# Side-chain swaps in a minibinder for a Helicobacter YhcH/YjgK/YiaL protein

Let's begin with a tryptophan. It sits in a helix of our target, a YhcH/YjgK/YiaL family protein from Helicobacter, and offers a broad aromatic surface to a binding partner. Our partner was a 69-residue minibinder with three helices. Every structure and outcome here came from computation, and none was measured.

The target sequence: MAILGKLNTLEHLFRKTRELETLYSYLTNMLTSEHAWHQALRNQKEGSSKRPLEHGMHAMEIVYRPTQDGVLETHRAYVDFLLVVEGSELVLWNDITDLKVQDSYDASIDRQTYYAHSNPCAIPMHAGMLGIFMDYDAHTTRPMDSKLVRKVVAKVPKELIKLKL

The starting binder: SEEDEEPRSAEEEEELFELLLELAEAGLEMSPAAKIYAKYGGNMTSGQFKKFAAQAKKDLKAYKKKKKQ

In silico complex, binder last:
């Protein structure tokens, strides 16, 4: 089940465990203009960096200009928490049961890829919006415009996923 | 330009990772080192990293001294 919404509206999902509350605090800081972590992302040159989080979590902090569709992918060891901090992009989503596998699961990079679907679900993601993608939620991105996107993809070990619906 | 200097070495990448984790665990998110990190961002050059690392080590040393029982 993919979950999409504004980070602030989705706070309740993070309340069950201290690990998830710590993650929520990090994501909130990324949206807080005076916080050092937000400022670091705003000042980051185009590219990506890996940031350690507690409890075996980490985040990819990404600044890029979308130019083409990505490749539909899933992960098995980690669940993706995608937060857009600045800019906009489309998230493309398909259930893996509707897709043809391109590259079989590679444990060294925790990734399986899929051939593009002719009619993916496309969802605009704007600043402050969060997406959570399980191992059956194939996802990637599509450009919305030529502007920079600043985003975070927090990687959360599957065993920590105890969301309070 | 000359300011677009060398990327960090593999050792500097590991040290950046470790120092950021230590600062976060210590609650030093408003420290002088955190402000340097905020200025350059997570993909800072080797030269920028050295400035960050020097300050981060000072901040952590001061924190540990205050916390020592």
């Amino acid at each position: 089940m993919a979950i999409l919404g504004k980070l602030n509206t989705l706070e309740h999902l993070f309340r069950k465990t201290r690990e998830l509350e710590t993650l929520y605090s990090y994501l909130t800081n990324m949206l807080t203009s005076e916080h050092a972590w937000h400022q670091a992302l705003r000042n980051q040159k185009e590219g990506s960096s890996k940031r350690p989080l507690e409890h075996g979590m980490h985040a990819m902090e990404i600044v890029y200009r979308p130019t083409q569709d990505g490749v539909l992918e899933t992960h098995r060891a980690y669940v993706d928490f995608l937060l857009v901090v600045e800019g906009s992009e489309l998230v493309l989503w398909n259930d893996i049961t509707d897709l043809k596998v391109q590259d079989s699961y590679d444990a060294s990079i925790d990734r399986q890829t899929y051939y593009a679907h002719s009619n993916p679900c496309a969802i605009p993601m704007h600043a402050g919006m969060l997406g959570i993608f399980m191992d059956y939620d194939a996802h990637t991105t599509r450009p919305m415009d030529s502007k920079l996107v600043r985003k975070v993809v927090a990687k959360v070990p599957k065993e920590l996923i105890k969301l309070k619906l | 330009s000359e300011e677009d200097e060398e990327p960090r070495s593999a050792e500097e990448e590991e040290e950046l990772f470790e120092l950021l984790l230590e600062l976060a665990e210590a609650g030093l998110e408003m420290s002088p080192a955190a402000k340097i990190y905020a200025k350059y961002g997570g993909n800072m050059t080797s030269g920028q990293f050295k400035k960050f690392a020097a300050q981060a080590k000072k901040d952590l040393k001061a924190y540990k001294k205050k916390k020592k029982q």

That tryptophan is the target's Trp37. In the starting model, the binder's Glu29, Ala34 and Tyr37 gathered around it, while Phe17, Leu20 and Leu21 of the binder's first helix rested on Pro52 in a target strand. Each mutant was built from, and compared with, the best design so far, which I'll call the reference. Swaps always refer to the binder.

## Gly41Gln

With Gly41Gln, the modelled interface deteriorated sharply. Gly41, in the loop after the binder's second helix, had only grazed the target's Ala40 and Gln44, yet the mutant could not be placed reliably on the target. Glycine takes little room and allows backbone angles that other residues resist, and either property may have mattered here.

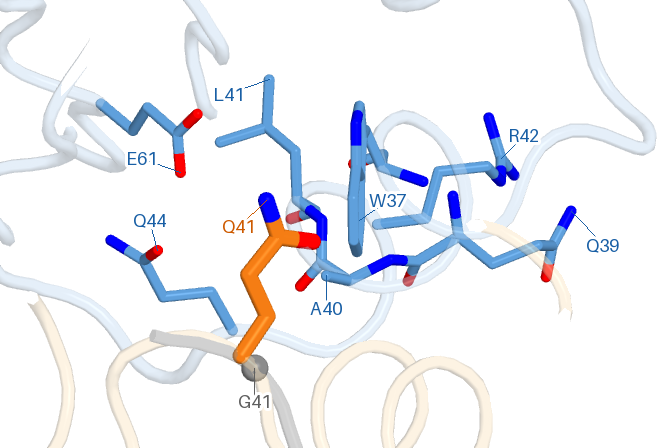
Gly41Gln overlaid on the earlier design's pose near the target's Trp37, Ala40 and Gln44, with the old side chain gray, the new one orange and target residues blue. Only one of the repeated predictions is pictured each time, with dashes for its possible hydrogen bonds; the text counts only contacts that most of the models share.

## Glu3Leu and Ala38Lys

Glu3Leu together with Ala38Lys made a far poorer predicted binder, with no dependable pose. Glu3, near the binder's N-terminus, had no lasting contact with the target. Ala38, in the second helix, had nestled against the target's Ala36 and Gln39, its backbone hydrogen-bonded to the target's Asn43. Crowding by the long lysine seems the likelier cause, though the swaps were not separated.

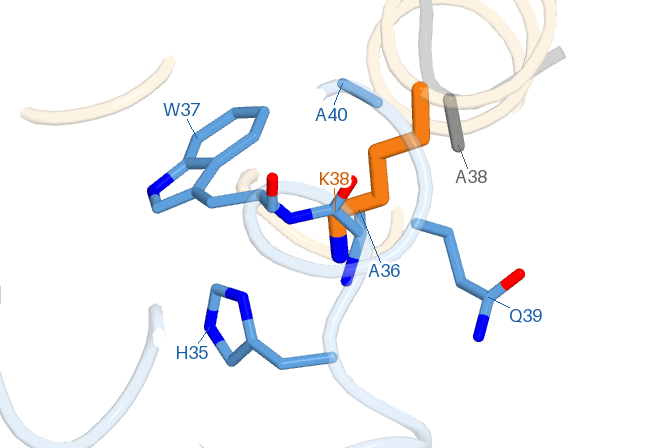
Ala38Lys superimposed on the earlier design's pose, beside the target's Ala36, Trp37 and Gln39.

## Phe17Tyr

Phe17Tyr left predicted affinity essentially unchanged. Both rings lay against the target's Lys50 and Pro52, so the added hydroxyl apparently found nothing useful to do. The starting design remained the reference.

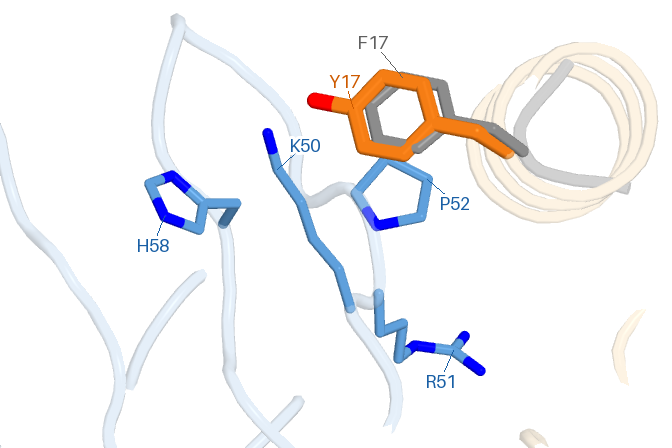
Phe17Tyr beside the target's Lys50, Arg51 and Pro52.

## Phe17Ile and Glu29Asp

The calculation rated Phe17Ile with Glu29Asp about level with the reference. Isoleucine kept the contact with the target's Pro52 but lost the one with Lys50. In the loop after the binder's first helix, Asp29 lay against the target's His35 and Trp37, as glutamate had, and added a hydrogen bond to His35. A gain and a loss may have cancelled, and the pair was not kept.

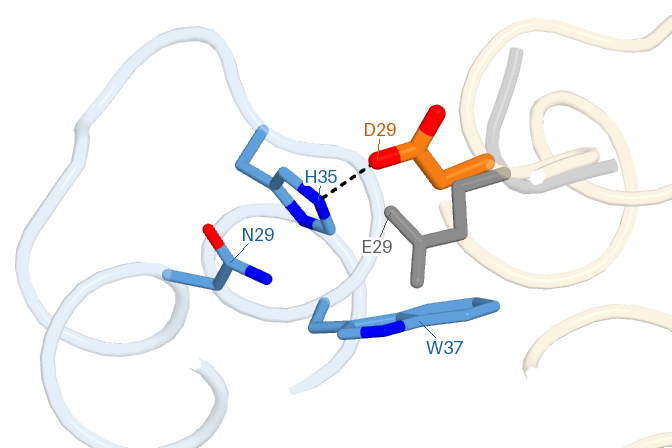
Glu29Asp near the target's Asn29, His35 and Trp37.

## Phe17Tyr and Gly41Ala

Combining Phe17Tyr with Gly41Ala was strongly disfavored by the calculation. No trustworthy pose emerged, so we cannot say what became of the binder's contacts with the target's Lys50, Pro52, Ala40 and Gln44. But remember that Phe17Tyr alone was neutral. That points to Gly41Ala, and suggests that even a methyl group was too much for this loop position.

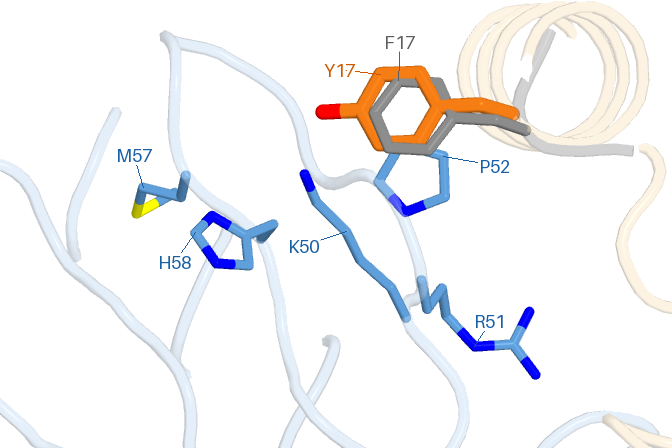
Phe17Tyr from this double mutant, with the target's Lys50, Pro52 and His58.

## Glu25Gly

Glu25Gly made no appreciable difference to the modelled interface. Glu25, in the binder's first helix, had only brushed the target's Glu54, and glycine made no lasting contact. An acid facing another acid probably had little to contribute. The reference stood.

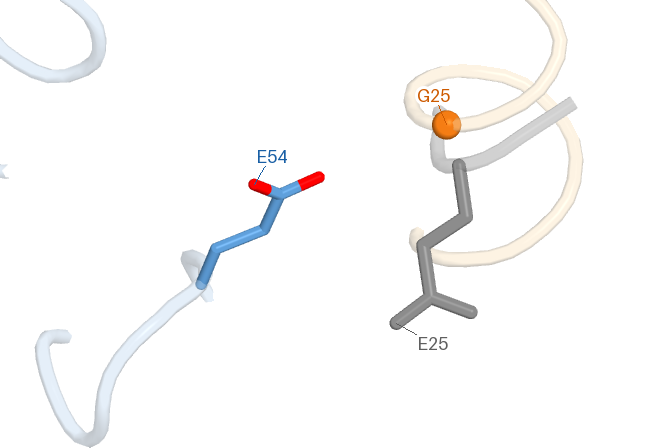
Glu25Gly opposite the target's Glu54.

## Glu29Asp

With Glu29Asp on its own, predicted affinity increased. The binder's aspartate retained the packing against the target's His35 and Trp37 and again formed the hydrogen bond to His35. The charge was the same, but the side chain was one carbon shorter, which plausibly put the carboxylate at a better distance from the histidine. In hindsight, Phe17Ile may have masked this benefit in the earlier pair. This mutant became the reference.

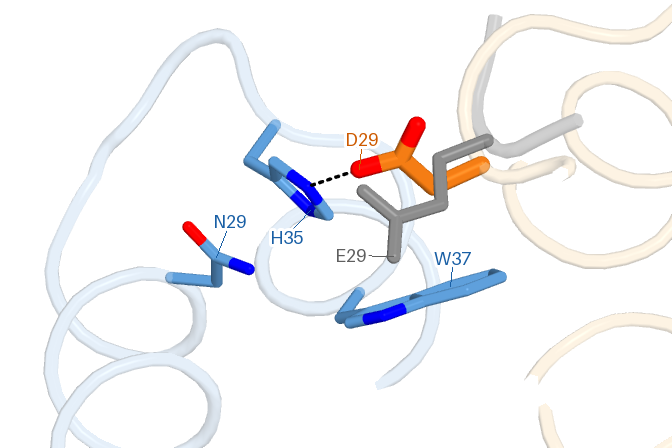
Glu29Asp alongside the target's His35 and Trp37.

## Leu16Tyr

Leu16Tyr gave a better predicted binder. Leu16, in the first helix, had made no consistent contact, whereas tyrosine reached the target's Ser49 with a hydrogen bond. Elsewhere, the backbone of the binder's Gly42 also bonded to Ser49, and the binder's Phe17 gained contact with the target's Arg51. A longer side chain with a polar tip seems to have helped the binder settle against this strand. Tyr16 joined Asp29 in the reference.

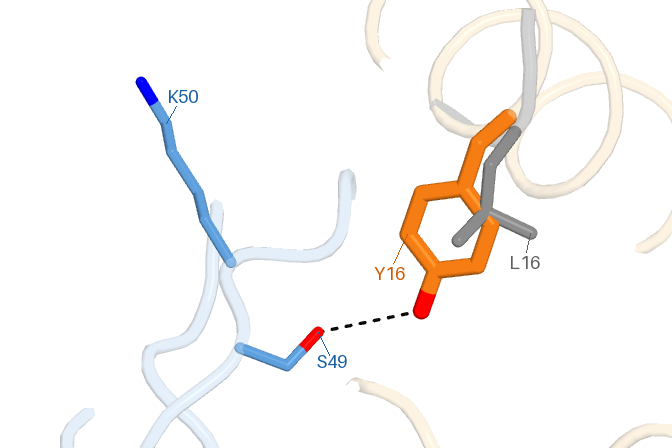
Leu16Tyr next to the target's Ser49 and Lys50.

## Phe17Ile and Ala38His

Predicted affinity fell steeply with Phe17Ile and Ala38His, and the pose became too uncertain to read. In the reference, Phe17 had covered the target's Lys50, Arg51 and Pro52, while Ala38 had touched Ala36 and bonded through its backbone to the target's Asn43. Ile17 had been compatible with a defined pose before, so I suspect the histidine ring, placed where only a methyl group had been.

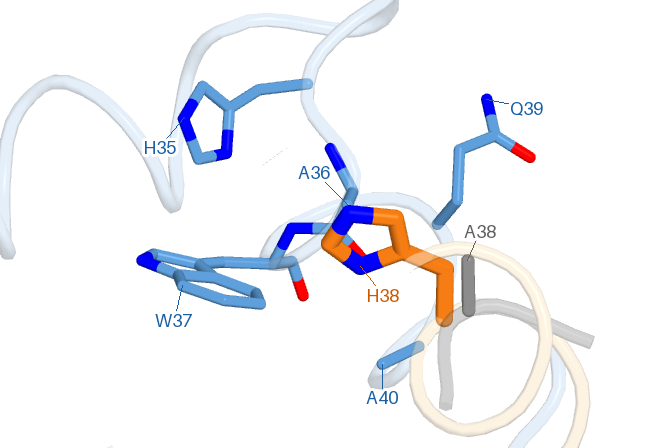
Ala38His laid over the earlier design's pose, near the target's Ala36, Trp37 and Ala40.

## Ala38Trp and Lys39Thr

Ala38Trp paired with Lys39Thr was heavily disfavored by the calculation, and no credible pose was found. Lys39, in the binder's second helix, had made only glancing contact with the target's Asn43, while Ala38 had sat directly against the target's Ala36. Lysine, histidine and tryptophan at position 38 had now each accompanied a loss of the pose. Each came with another swap, but their shared bulk suggests a shortage of space.

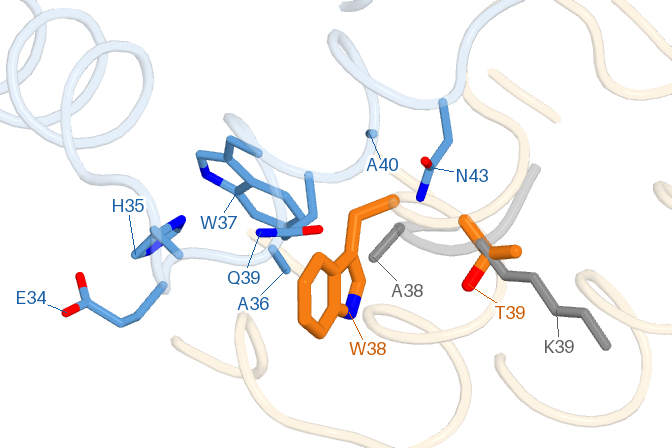
Ala38Trp and Lys39Thr placed on the earlier design's pose, by the target's Ala36, Gln39 and Asn43.

## Phe17Glu and Glu25Lys

When Phe17Glu and Glu25Lys went in together, the modelled interface improved. Glu17 touched only the target's Pro52, giving up the ring's contacts with Lys50 and Arg51. Lys25 packed against the target's Glu54, which Glu25 had hardly reached. The binder's other contacts shifted too: Leu20 traded the target's Pro52 for Trp37, Leu21 gained Leu53, and Ala34 left Trp37.

Both new charges complemented their surroundings, with an acid near the target's basic Lys50 and Arg51 and a base by Glu54. That may explain the gain, although neither formed a salt bridge in this model, and the repacking could matter as much. We cannot credit either swap alone, and both entered the reference.

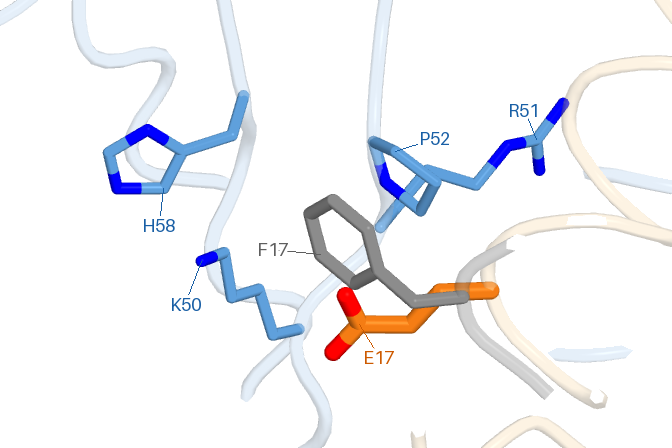
Phe17Glu facing the target's Lys50, Arg51 and Pro52.

## Leu21Ile

Leu21Ile decreased predicted affinity. Isoleucine still met the target's Pro52 and Leu53, but its binder neighbor Leu20 lost contact with the target's Trp37. Isoleucine branches closer to the backbone than leucine does, which may have nudged the first helix out of position. Leucine stayed.

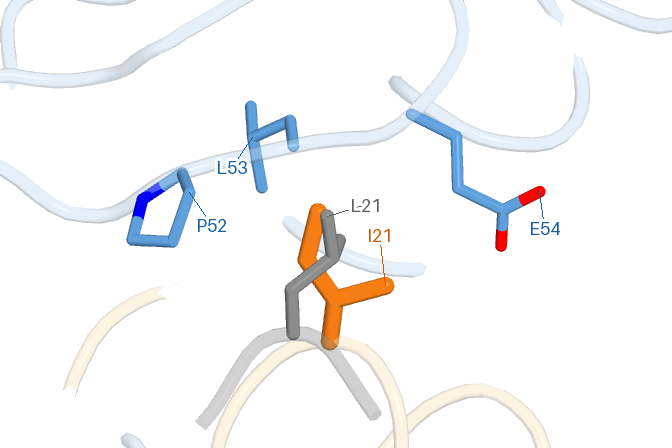
Leu21Ile against the target's Pro52, Leu53 and Glu54.

## Leu20Ile

One position back, Leu20Ile gave a comparable predicted binder. Isoleucine preserved leucine's contacts with the target's Trp37 and Arg51 and added Pro52. This position seemed to accept either shape, but the extra contact brought no clear benefit, and the swap was not adopted.

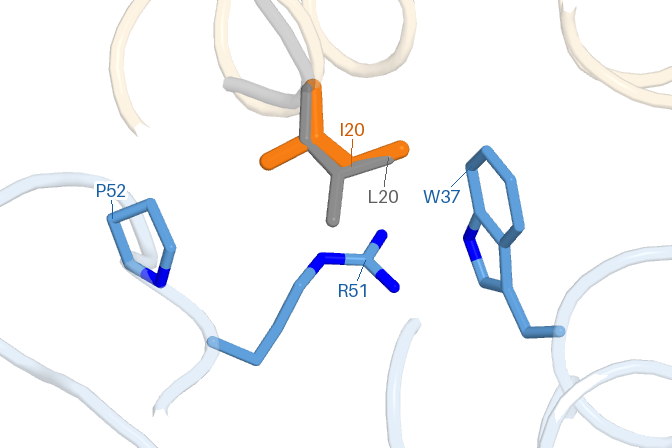
Leu20Ile among the target's Trp37, Arg51 and Pro52.

## Ser9Thr

The calculation was indifferent to Ser9Thr. Neither residue, in the loop leading into the binder's first helix, engaged the target consistently, so the reference kept its serine.

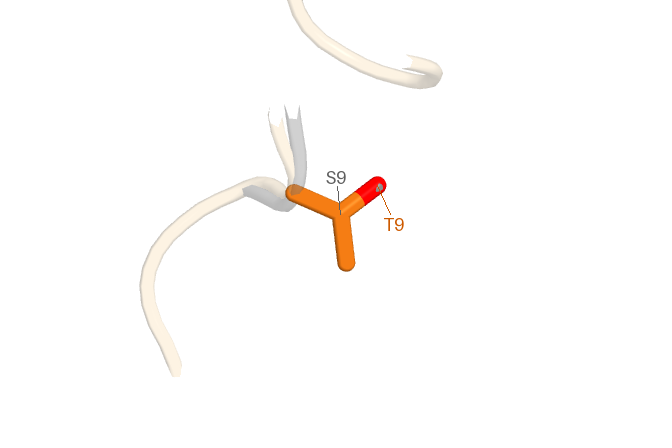
Ser9Thr, with no target residue near enough to draw.

## Lys64Arg

Predicted affinity held steady with Lys64Arg. This exchanged one positive side chain for another in the binder's third helix, and neither had a lasting target contact. It was not carried forward.

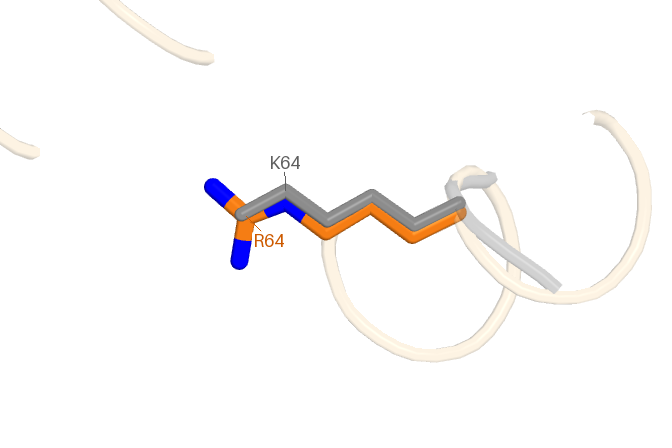
Lys64Arg, with no target residue within drawing range.

## Gln48Glu

Gln48Glu left the modelled interface about as good as before. Gln48, in the binder's third helix, had no regular partner on the target, while glutamate formed a salt bridge with the target's Lys45. Why no gain? The contacts do not tell us, although exposed charge pairs often barely repay the cost of displacing water. The reference was unchanged.

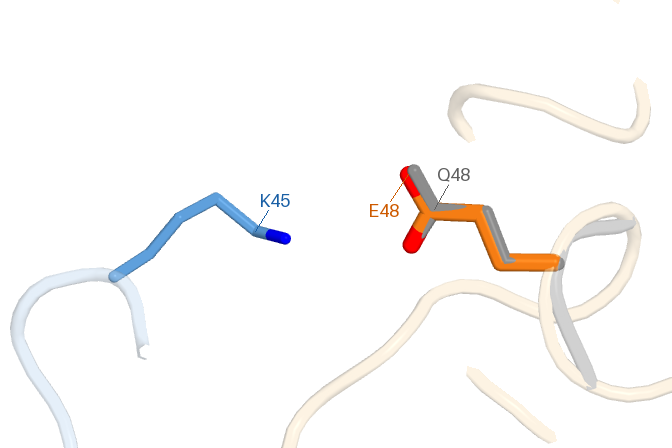
Gln48Glu with the target's Lys45.

## Asp29Glu and Tyr37Asp

Asp29Glu with Tyr37Asp produced a much poorer predicted binder. Glu29 still lay against the target's His35 and Trp37 but lacked the hydrogen bond. The binder's Tyr37, in the second helix, had packed against the target's Trp37 and Ala40 and hydrogen-bonded to Glu61. Aspartate surrendered all of that for a salt bridge with the target's Arg51.

Elsewhere, the binder's Leu20 slid from the target's Trp37 and Arg51 to Pro52, and the binder's Asn43 stopped packing on Gln44. The binder's Glu17 gained a salt bridge with Lys50, and its Met30 met His35, but these did not compensate. Glu29 had already been the weaker option in the calculations, and losing the aromatic ring probably deepened the damage. Neither swap was kept.

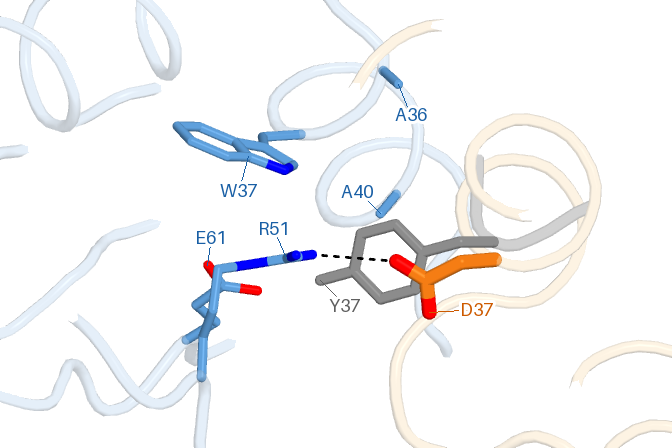
Tyr37Asp amid the target's Trp37, Ala40, Arg51 and Glu61.

## Lys51Glu

Lys51Glu was neither favored nor disfavored by the calculation. It reversed a charge in the binder's third helix, but neither side chain held any contact with the target, and the reference stood.

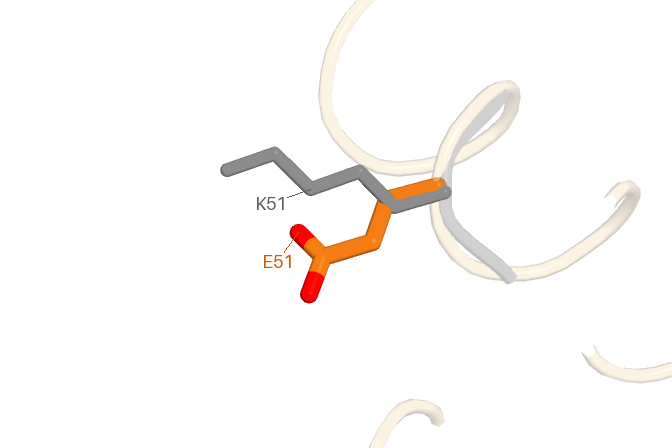
Lys51Glu, with no target residue close enough to show.

## The best design

The best design was the reference established by Phe17Glu and Glu25Lys, which also carried Leu16Tyr and Glu29Asp. It was a far better predicted binder than the start, with a confidently modelled interface.

Its sequence: SEEDEEPRSAEEEEEYEELLLELAKAGLDMSPAAKIYAKYGGNMTSGQFKKFAAQAKKDLKAYKKKKKQ

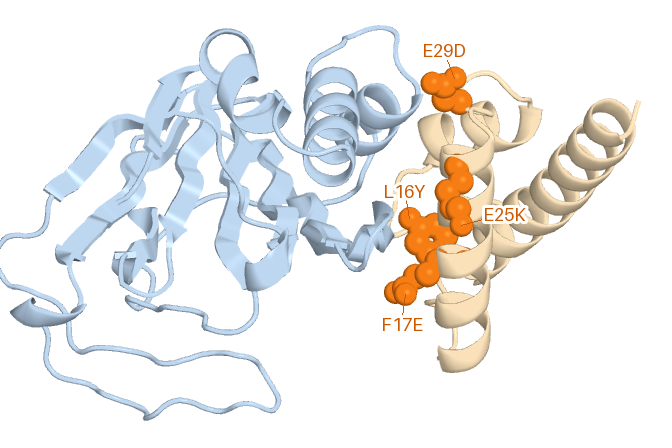
The whole final complex, with the target pale blue, the binder pale orange and the side chains that differ from the start as orange spheres.

## What this target wants

So, back to the tryptophan. The predictions favor surrounding the target's Trp37 with the binder's Tyr37, an aliphatic residue at position 20, and a short acid at 29 that can hydrogen-bond to His35. The binder's Tyr37 also covers the target's Ala40 and bonds to Glu61, so it appears to need both its ring and its hydroxyl.

Along the target's strand, the predictions favor leucine over isoleucine at binder position 21, against Pro52 and Leu53. They also favor Glu17 and Lys25 as a pair, lying by the target's Pro52 and Glu54. Tyr16 was favored too, although its hydrogen bond to the target's Ser49 was not among the final model's main contacts. At the target's Lys45, that model had a salt bridge from the binder's Glu5 and a backbone hydrogen bond from the binder's Asn43, positions that were never varied.

The calculations argue for keeping glycine at binder position 41 and, less directly, for avoiding bulk at Ala38, which sits against the target's Ala36 and bonds to its Asn43. They give little reason to adjust residues away from the interface, or to trade close packing around the tryptophan for a salt bridge.